# Nanobody design against a Bacillaceae Mov34/MPN/PAD-1 family protein

The target is a Mov34/MPN/PAD-1 family protein from Bacillaceae.

Target sequence: MRNNKLTLIQVAHDELLEHCRSELPYEACGIVSGVNNTVISVWKLKNEIKSEKRYFVSKETVQQIFSEISCKGEDVLGIYHSHPKTSPVPSKFDLMNHPYQQVKMIIVSLKRKEPVIKCYEIVNQKFLETTLIVN

Starting nanobody, numbered sequentially along the chain: QVQLQESGGGLVQAGGSLRLSCAVSGITISDYIMYWYRQAPGKQRELVAIIFDDGDIYYADSAKGRFTISRDNTKNTVYLQMDNLKPEDTAVYYCNARAYGNDYWGQGTQVTVSS

A model of the two together, with the target as the first chain:
């Protein structure tokens, strides 16, 4: 399986980080969309549970945002969440909770002062890190 | 074929208790995140409780202190014990199983709480 790269424009990268920091100490979550594997829009979601280690968003909410993204003429490129206190490696829960296998998983770790963002392809209950570029 | 079957609903007076069961076949519940939802007439479906694969538990504010989710892995069954029931708890209660992009629902069981 080939690795695909994901590019974030600087504005989207900054918006994603700001959202994740603003939700501390809880996990933040959202959806990113764009064209040609370049993220240009960030869709912040309310984590429906207050948890430092888990997030939950209803399937209905995700489907509604997917429809809005399509109406904007963009593709869903990834679903992101934050790890306030752990590394940017998918947990078992993250793999179980990820709603769509074809959509990339983006994890923002705030464990250290310098945030670390990783992007993963999810295949057969496993993850494979993909290249993430900020332009 | 995956099947989730809720039971244990019915009519109960306010202040009473009910225990709902969700009998599951076709999957192993300990491999899934198990949910209880409810839907009152004219309202959107709302989350009630979650039991995670590792046994950790979450309750919505409306359920805290009155409802208890549990599971019996040997019977492949999830339960919702509902105590001190109120008329606003009247709803159809649904069991839901999710993991790895799979999403299975039961048909629901009616709970009616009379004043």
């Amino acid at each position: 399986m080939r690795n695909n790269k994901l590019t974030l424009i600087q504005v989207a990268h900054d918006e994603l980080l700001e959202h994740c920091r603003s939700e501390l100490p809880y996990e933040a979550c959202g959806i990113v969309s764009g064209v040609n594997n370049t993220v240009i829009s960030v869709w912040k979601l309310k984590n429906e549970i207050k948890s430092e280690k888990r997030y939950f968003v209803s399937k209905e909410t995700v489907q509604q945002i997917f429809s809005e993204i399509s109406c904007k003429g963009e593709d869903v490129l990834g679903i992101y969440h934050s790890h306030p206190k752990t590394s940017p490696v998918p947990s078992k829960f993250d793999l179980m909770n990820h709603p769509y296998q074809q959509v990339k998983m983006i994890i923002v770790s705030l464990k250290r002062k310098e945030p670390v963002i990783k992007c993963y392809e999810i295949v057969n209950q496993k993850f494979l890190e993909t290249t993430l570029i900020v332009n | 074929q995956v099947q989730l079957q809720e039971s244990g609903g019915g009519l109960v007076q306010a202040g009473g208790s009910l225990r709902l069961s969700c009998a599951v076949s076709g999957i192993t519940i300990s491999d899934y995140i198990m949910y209880w939802y409810r839907q009152a007439p004219g309202k959107q479906r709302e989350l009630v409780a979650i039991i995670f694969d590792d046994g950790d538990i979450y309750y919505a504010d409306s359920a805290k202190g009155r409802f208890t989710i549990s599971r019996d892995n040997t019977k492949n069954t999830v339960y919702l014990q509902m105590d001190n029931l109120k008329p606003e708890d009247t709803a159809v209660y649904y069991c839901n199983a999710r993991a790895y992009g799979n999403d299975y629902w039961g048909q629901g069981t009616q709970v009616t709480v009379s004043s």

All structures and binding effects described here are computed predictions; none has been measured in a laboratory.

## CDR2, with neighbors in CDR1 and CDR3

The first candidate makes the substitution Asp54Ser in the binder's CDR2 and comes out far behind the starting design in the prediction. Asp54 forms a salt bridge with target Arg54, and with serine the nanobody has no reliable placement. A short, neutral side chain probably cannot replace that charge pairing. The starting design remains the parent, on which further substitutions are made.

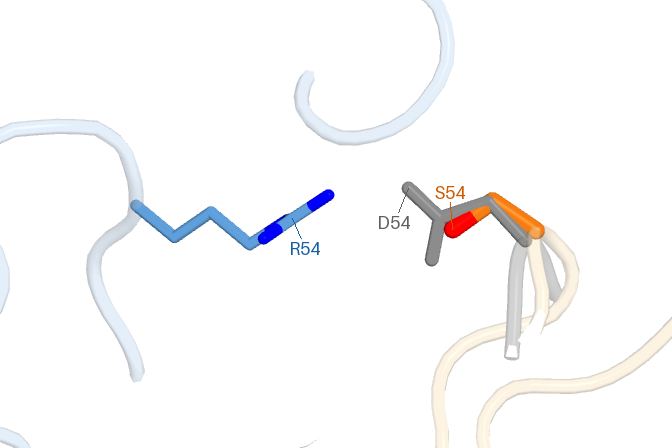
Asp54Ser beside target Arg54, with the old side chain in gray, the new one in orange and the target in blue. Each close-up shows one of several predicted models, with close polar atoms joined by dashes; only those that persist from model to model count as bonds in the text.

Phe52Trp in CDR2, with Gly101Asn in CDR3, is expected to hurt binding. Tryptophan keeps phenylalanine's contacts with target Arg54 and Phe93 and adds Ile49, while position 101 still only grazes the target. Elsewhere, binder Asp56 loses its salt bridge to target Lys53, and binder Arg98 leaves target Phe56. The larger ring may displace its neighbors, but either substitution could be responsible.

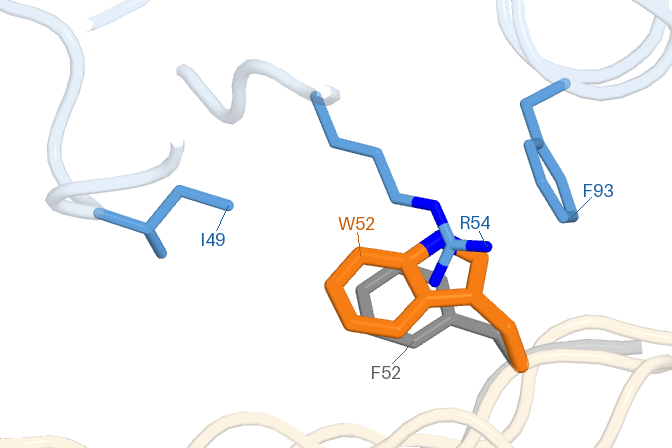
Phe52Trp with target Ile49, Arg54 and Phe93.

Pairing Phe52Tyr with Arg98Lys in CDR3 gives a predicted loss. The nanobody docks differently: tyrosine lies against target Lys53 and Arg54, giving up Phe93, while lysine meets target Ile49 as well as Phe56. The added hydroxyl may be unwelcome near Phe93, though its effect cannot be separated from the lysine's.

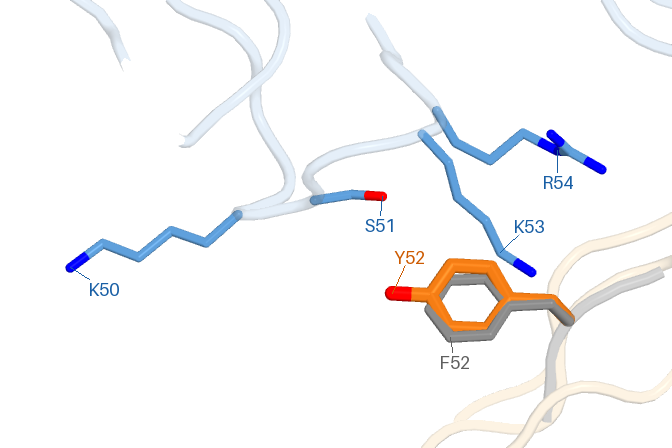
Phe52Tyr with target Lys50, Ser51, Lys53 and Arg54, the old binder laid onto the new pose.

Tyr32Glu, in CDR1, is computed to be unfavorable. The tyrosine only brushes target Met96, yet with glutamate the binding mode becomes uncertain. So marginal a contact does not explain the loss.

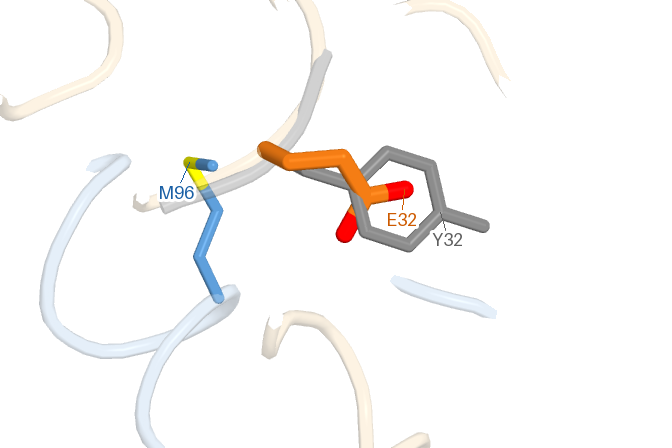
Tyr32Glu near target Met96.

Asp53Glu, in CDR2, is predicted to improve binding. Aspartate pairs with target Lys92 and rests against Met96; glutamate keeps the Met96 contact and pairs with target Arg54 instead. The extra methylene plausibly lets the same charge reach a better-placed partner. Although binder Asp56 stops packing against target Arg54, and binder Arg98 against target Phe56, this candidate becomes the parent.

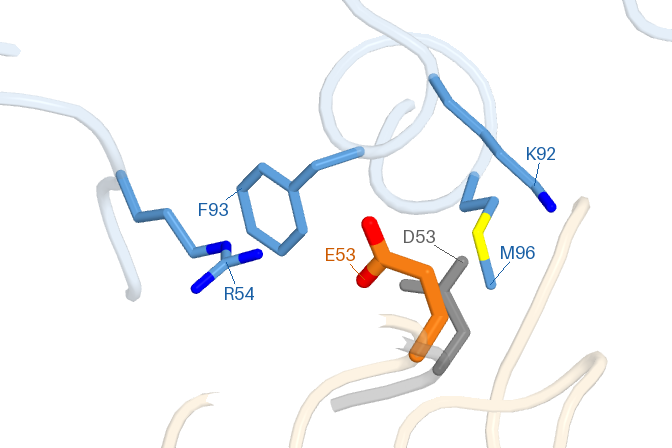
Asp53Glu among target Arg54, Lys92, Phe93 and Met96.

At the same position, Glu53Trp brings a large predicted loss. Glutamate supplies a salt bridge to target Arg54 and contact with Met96, whereas the tryptophan variant cannot be placed with confidence. Lost charge, added bulk or both may be the cause.

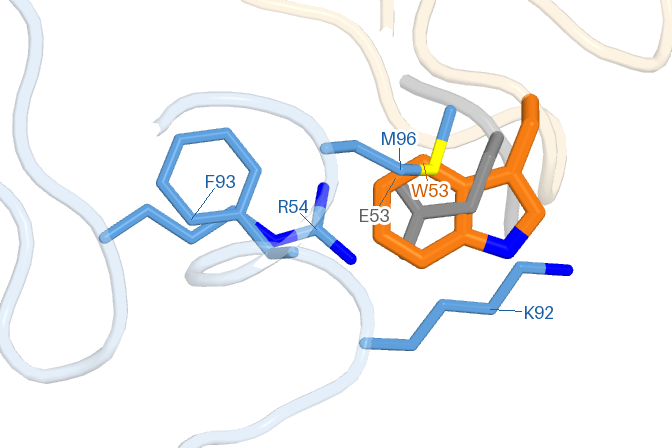
Glu53Trp among target Arg54, Lys92, Phe93 and Met96.

Asp56Gly in CDR2, combined with Ala99Ile in CDR3, is predicted to impair binding severely. In the parent, Asp56 pairs with target Arg54 and Ala99 just reaches target Met96; the candidate has no dependable docking. Glycine removes a charge and may loosen the loop, while isoleucine adds branched bulk. Neither effect is isolated.

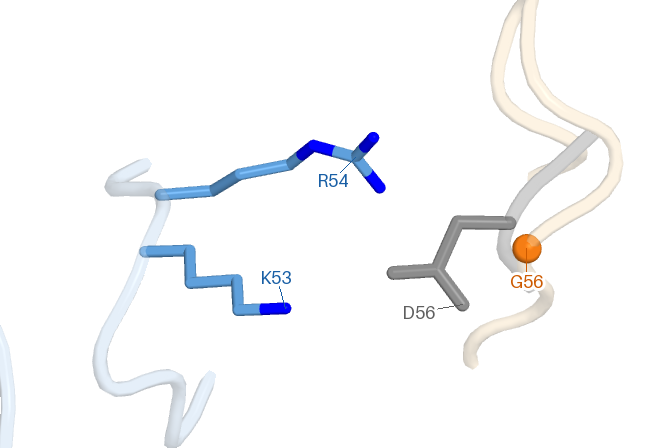
Asp56Gly with target Lys53 and Arg54.

## The loops around target Phe93 and Met96

A candidate carrying Tyr32Arg and Ile33Val, both in CDR1, comes out behind in the prediction. Ile33 spans target Phe93 and Met96, but the shorter valine reaches only Phe93, and Arg32 finds no lasting partner. Binder Asp31 gains a salt bridge to target Lys92 and binder Ala99 settles against target Met96, apparently without making up the difference.

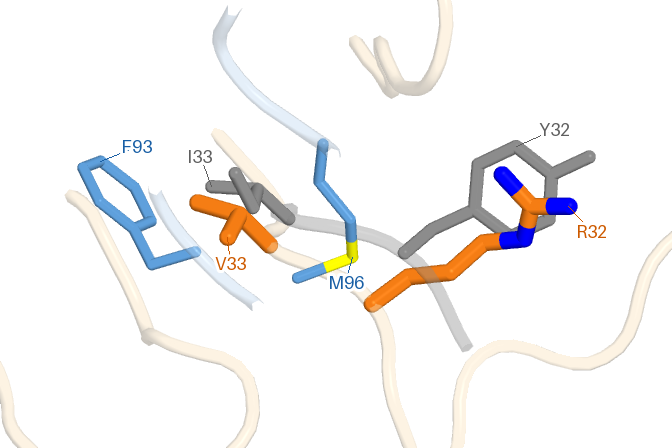
Ile33Val and Tyr32Arg with target Phe93 and Met96.

In CDR3, Tyr100Leu is computed to be strongly unfavorable. Tyr100 lies against target Leu95, Met96 and Gln125, and its backbone hydrogen-bonds to that of Met96. With leucine, no trustworthy complex emerges. The broad aromatic side chain probably covers this patch and steadies the backbone pairing in a way that a smaller aliphatic one cannot.

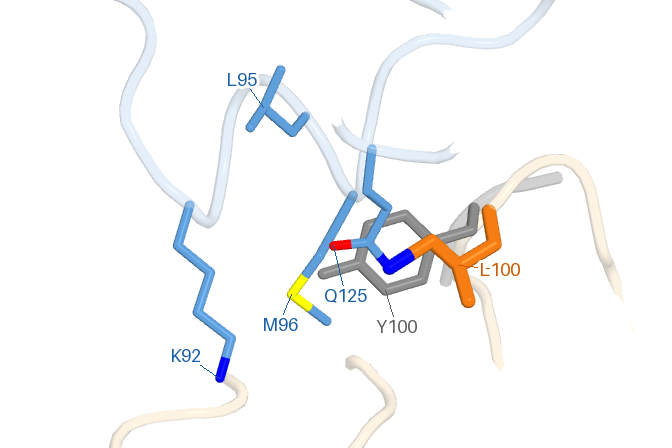
Tyr100Leu with target Lys92, Leu95, Met96 and Gln125.

Phe52Tyr together with the reversion Glu53Asp falls far behind in the prediction. The parent's Phe52 contacts target Arg54 and Phe93, and its Glu53 pairs with that same arginine; the candidate's placement is uncertain. Undoing the earlier gain likely contributes. This sequence also differs from the starting design only by Phe52Tyr, which suggests that the hydroxyl itself unsettles docking.

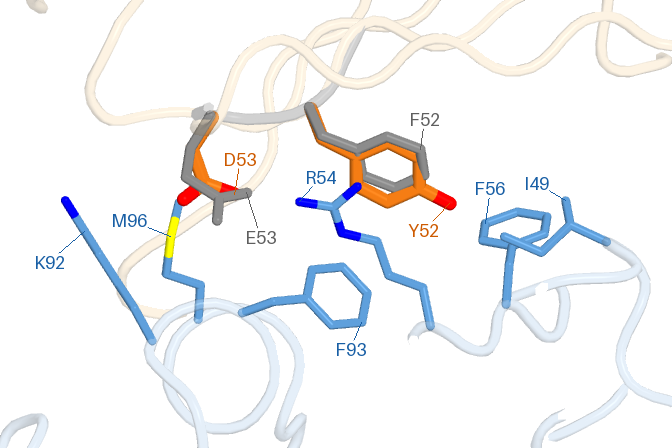
Phe52Tyr and Glu53Asp laid onto the earlier design's pose, with target Ile49, Arg54, Phe56, Lys92, Phe93 and Met96.

Tyr32Asp is expected to hurt binding. Like tyrosine, aspartate only skims target Met96. The differences lie in CDR3, where binder Arg98 regains target Phe56 and binder Asp103 loses its salt bridge to target Lys59, so the effect may be indirect.

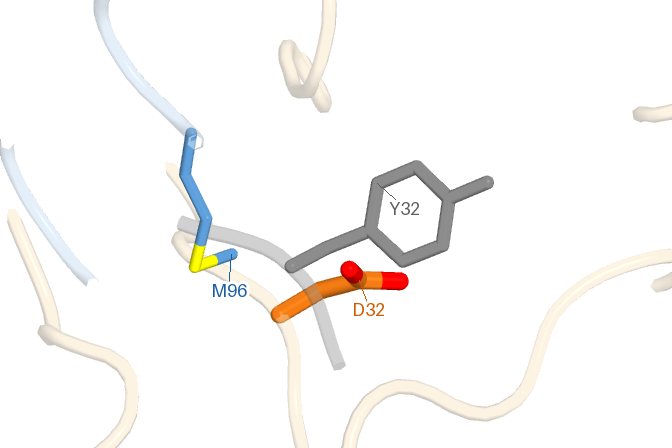
Tyr32Asp near target Met96.

Tyr32Arg on its own produces a large predicted loss. The faint contact with target Met96 persists, so the contacts offer no explanation. The same substitution fares less badly alongside Ile33Val, suggesting that valine partly offsets it. Since both acidic and basic replacements lose ground, Tyr32 may help shape the binder's own loops.

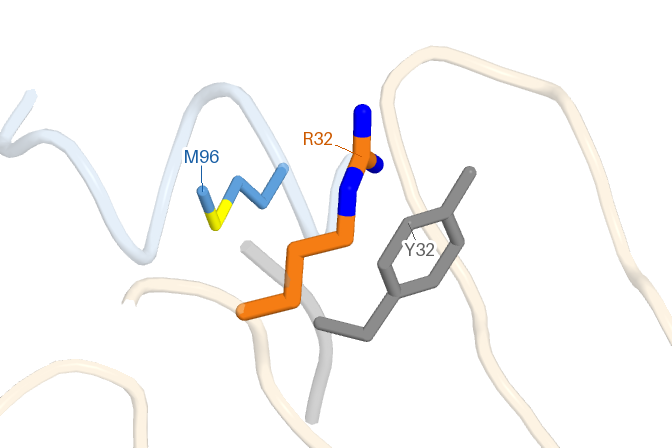
Tyr32Arg near target Met96.

## The face toward target Ile49, Phe56 and Lys59

Tyr35Val, at the end of CDR1, comes out ahead in the prediction. Valine still contacts target Phe56, and binder Ile50 and Arg98 now join it there, while binder Ile33 gains target Asn97. A compact hydrophobic side chain may let its neighbors close around the target's ring. Binder Asp103 loses its salt bridge to target Lys59, but Val35 is carried forward with Glu53 in the new parent.

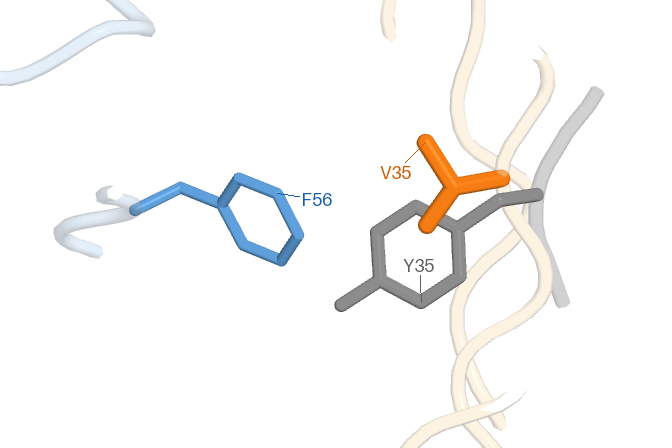
Tyr35Val beside target Phe56.

Phe52Leu is predicted to impair binding greatly. Leucine meets the same target residues as phenylalanine, Arg54 and Phe93. Meanwhile binder Tyr37 gains target Ser58, and binder Asp56 loses its salt bridge to target Lys53. A flat ring can stack against both arginine and another aromatic ring, so leucine probably keeps these partners while interacting with them less well.

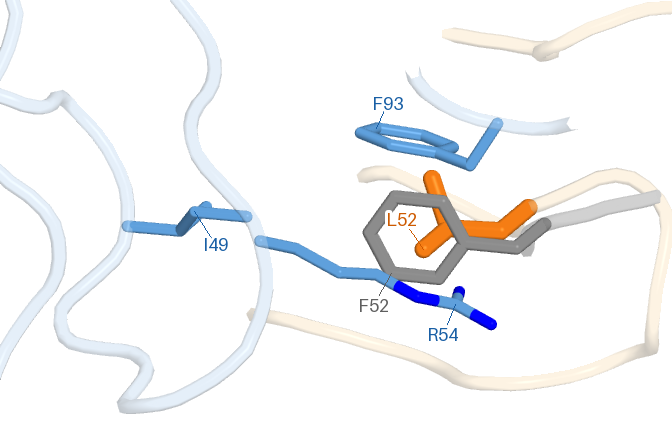
Phe52Leu with target Ile49, Arg54 and Phe93.

Combining Phe52Tyr with Arg98Asn is computed to be highly unfavorable. In this parent, Arg98 lies along target Phe56 and hydrogen-bonds to target Asn97 and the backbone of Val57, while Phe52 sits against target Arg54 and Phe93. The candidate has no well-defined binding mode. Asparagine is probably too short to do arginine's work, but the tyrosine may share the blame.

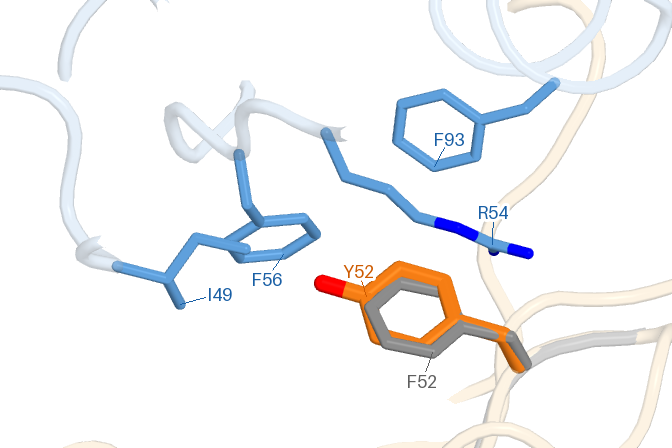
Phe52Tyr with target Ile49, Arg54, Phe56 and Phe93.

Tyr58Trp in CDR2 and Asp103Glu in CDR3 together yield a predicted gain. Each keeps its partner, target Ile49 for position 58 and target Lys59 for position 103. Binder Leu47 comes into contact with target Phe56 as binder Val35 leaves it, and binder Asp56 loses its salt bridge to target Lys53. The wider indole may cover Ile49 better, and the longer acid may fit better along Lys59, but neither can be credited alone. Both are kept.

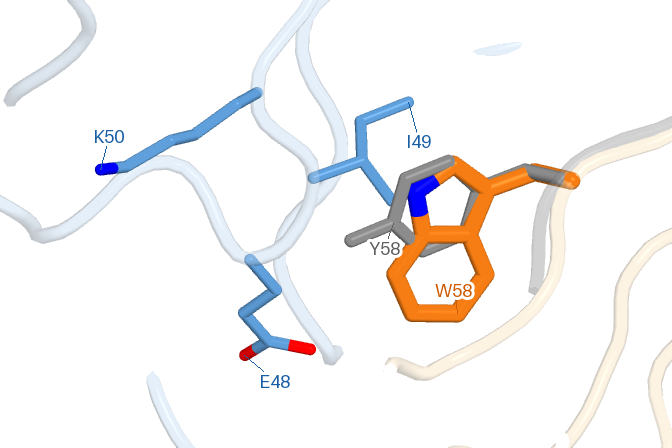
Tyr58Trp with target Glu48, Ile49 and Lys50.

## The whole interface

The best design carries Tyr35Val, Asp53Glu, Tyr58Trp and Asp103Glu. It comes out far ahead of the starting nanobody in the prediction, and its interface is modelled with confidence.

Final sequence: QVQLQESGGGLVQAGGSLRLSCAVSGITISDYIMVWYRQAPGKQRELVAIIFEDGDIWYADSAKGRFTISRDNTKNTVYLQMDNLKPEDTAVYYCNARAYGNEYWGQGTQVTVSS

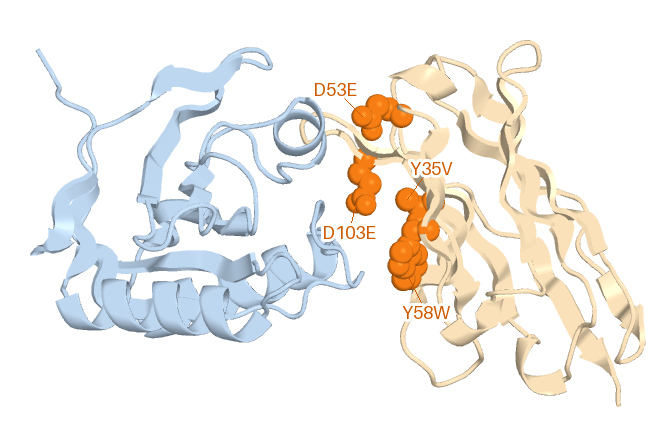
The final complex, with the target in pale blue, the binder in pale orange and side chains that differ from the start as orange spheres.

The predictions favor an acidic CDR2 around target Arg54, with binder Asp54 and Asp56 supplying the salt bridges. Glutamate is preferred at binder position 53, although in the final complex it retains only its contact with target Met96. Beside these acids, phenylalanine at position 52 suits target Arg54 and Phe93.

On the target's helix, the favored partners are binder Tyr100, against Leu95 and Met96, and a hydrophobic residue such as Ile33, against Phe93. Target Phe56 is best served by a compact valine at binder position 35, with Leu47, Ile50 and the long Arg98 making the contacts. Binder Trp58 over target Ile49 and binder Glu103 beside target Lys59 are supported only as a pair.

The predictions argue against removing the CDR2 acids, exchanging Phe52 or Tyr100 for leucine, and putting a charge in place of Tyr32, however peripheral it looks. Enlarging Phe52 and replacing Arg98 also appear unfavorable, though that evidence, like the evidence for keeping Asp56, comes from paired substitutions.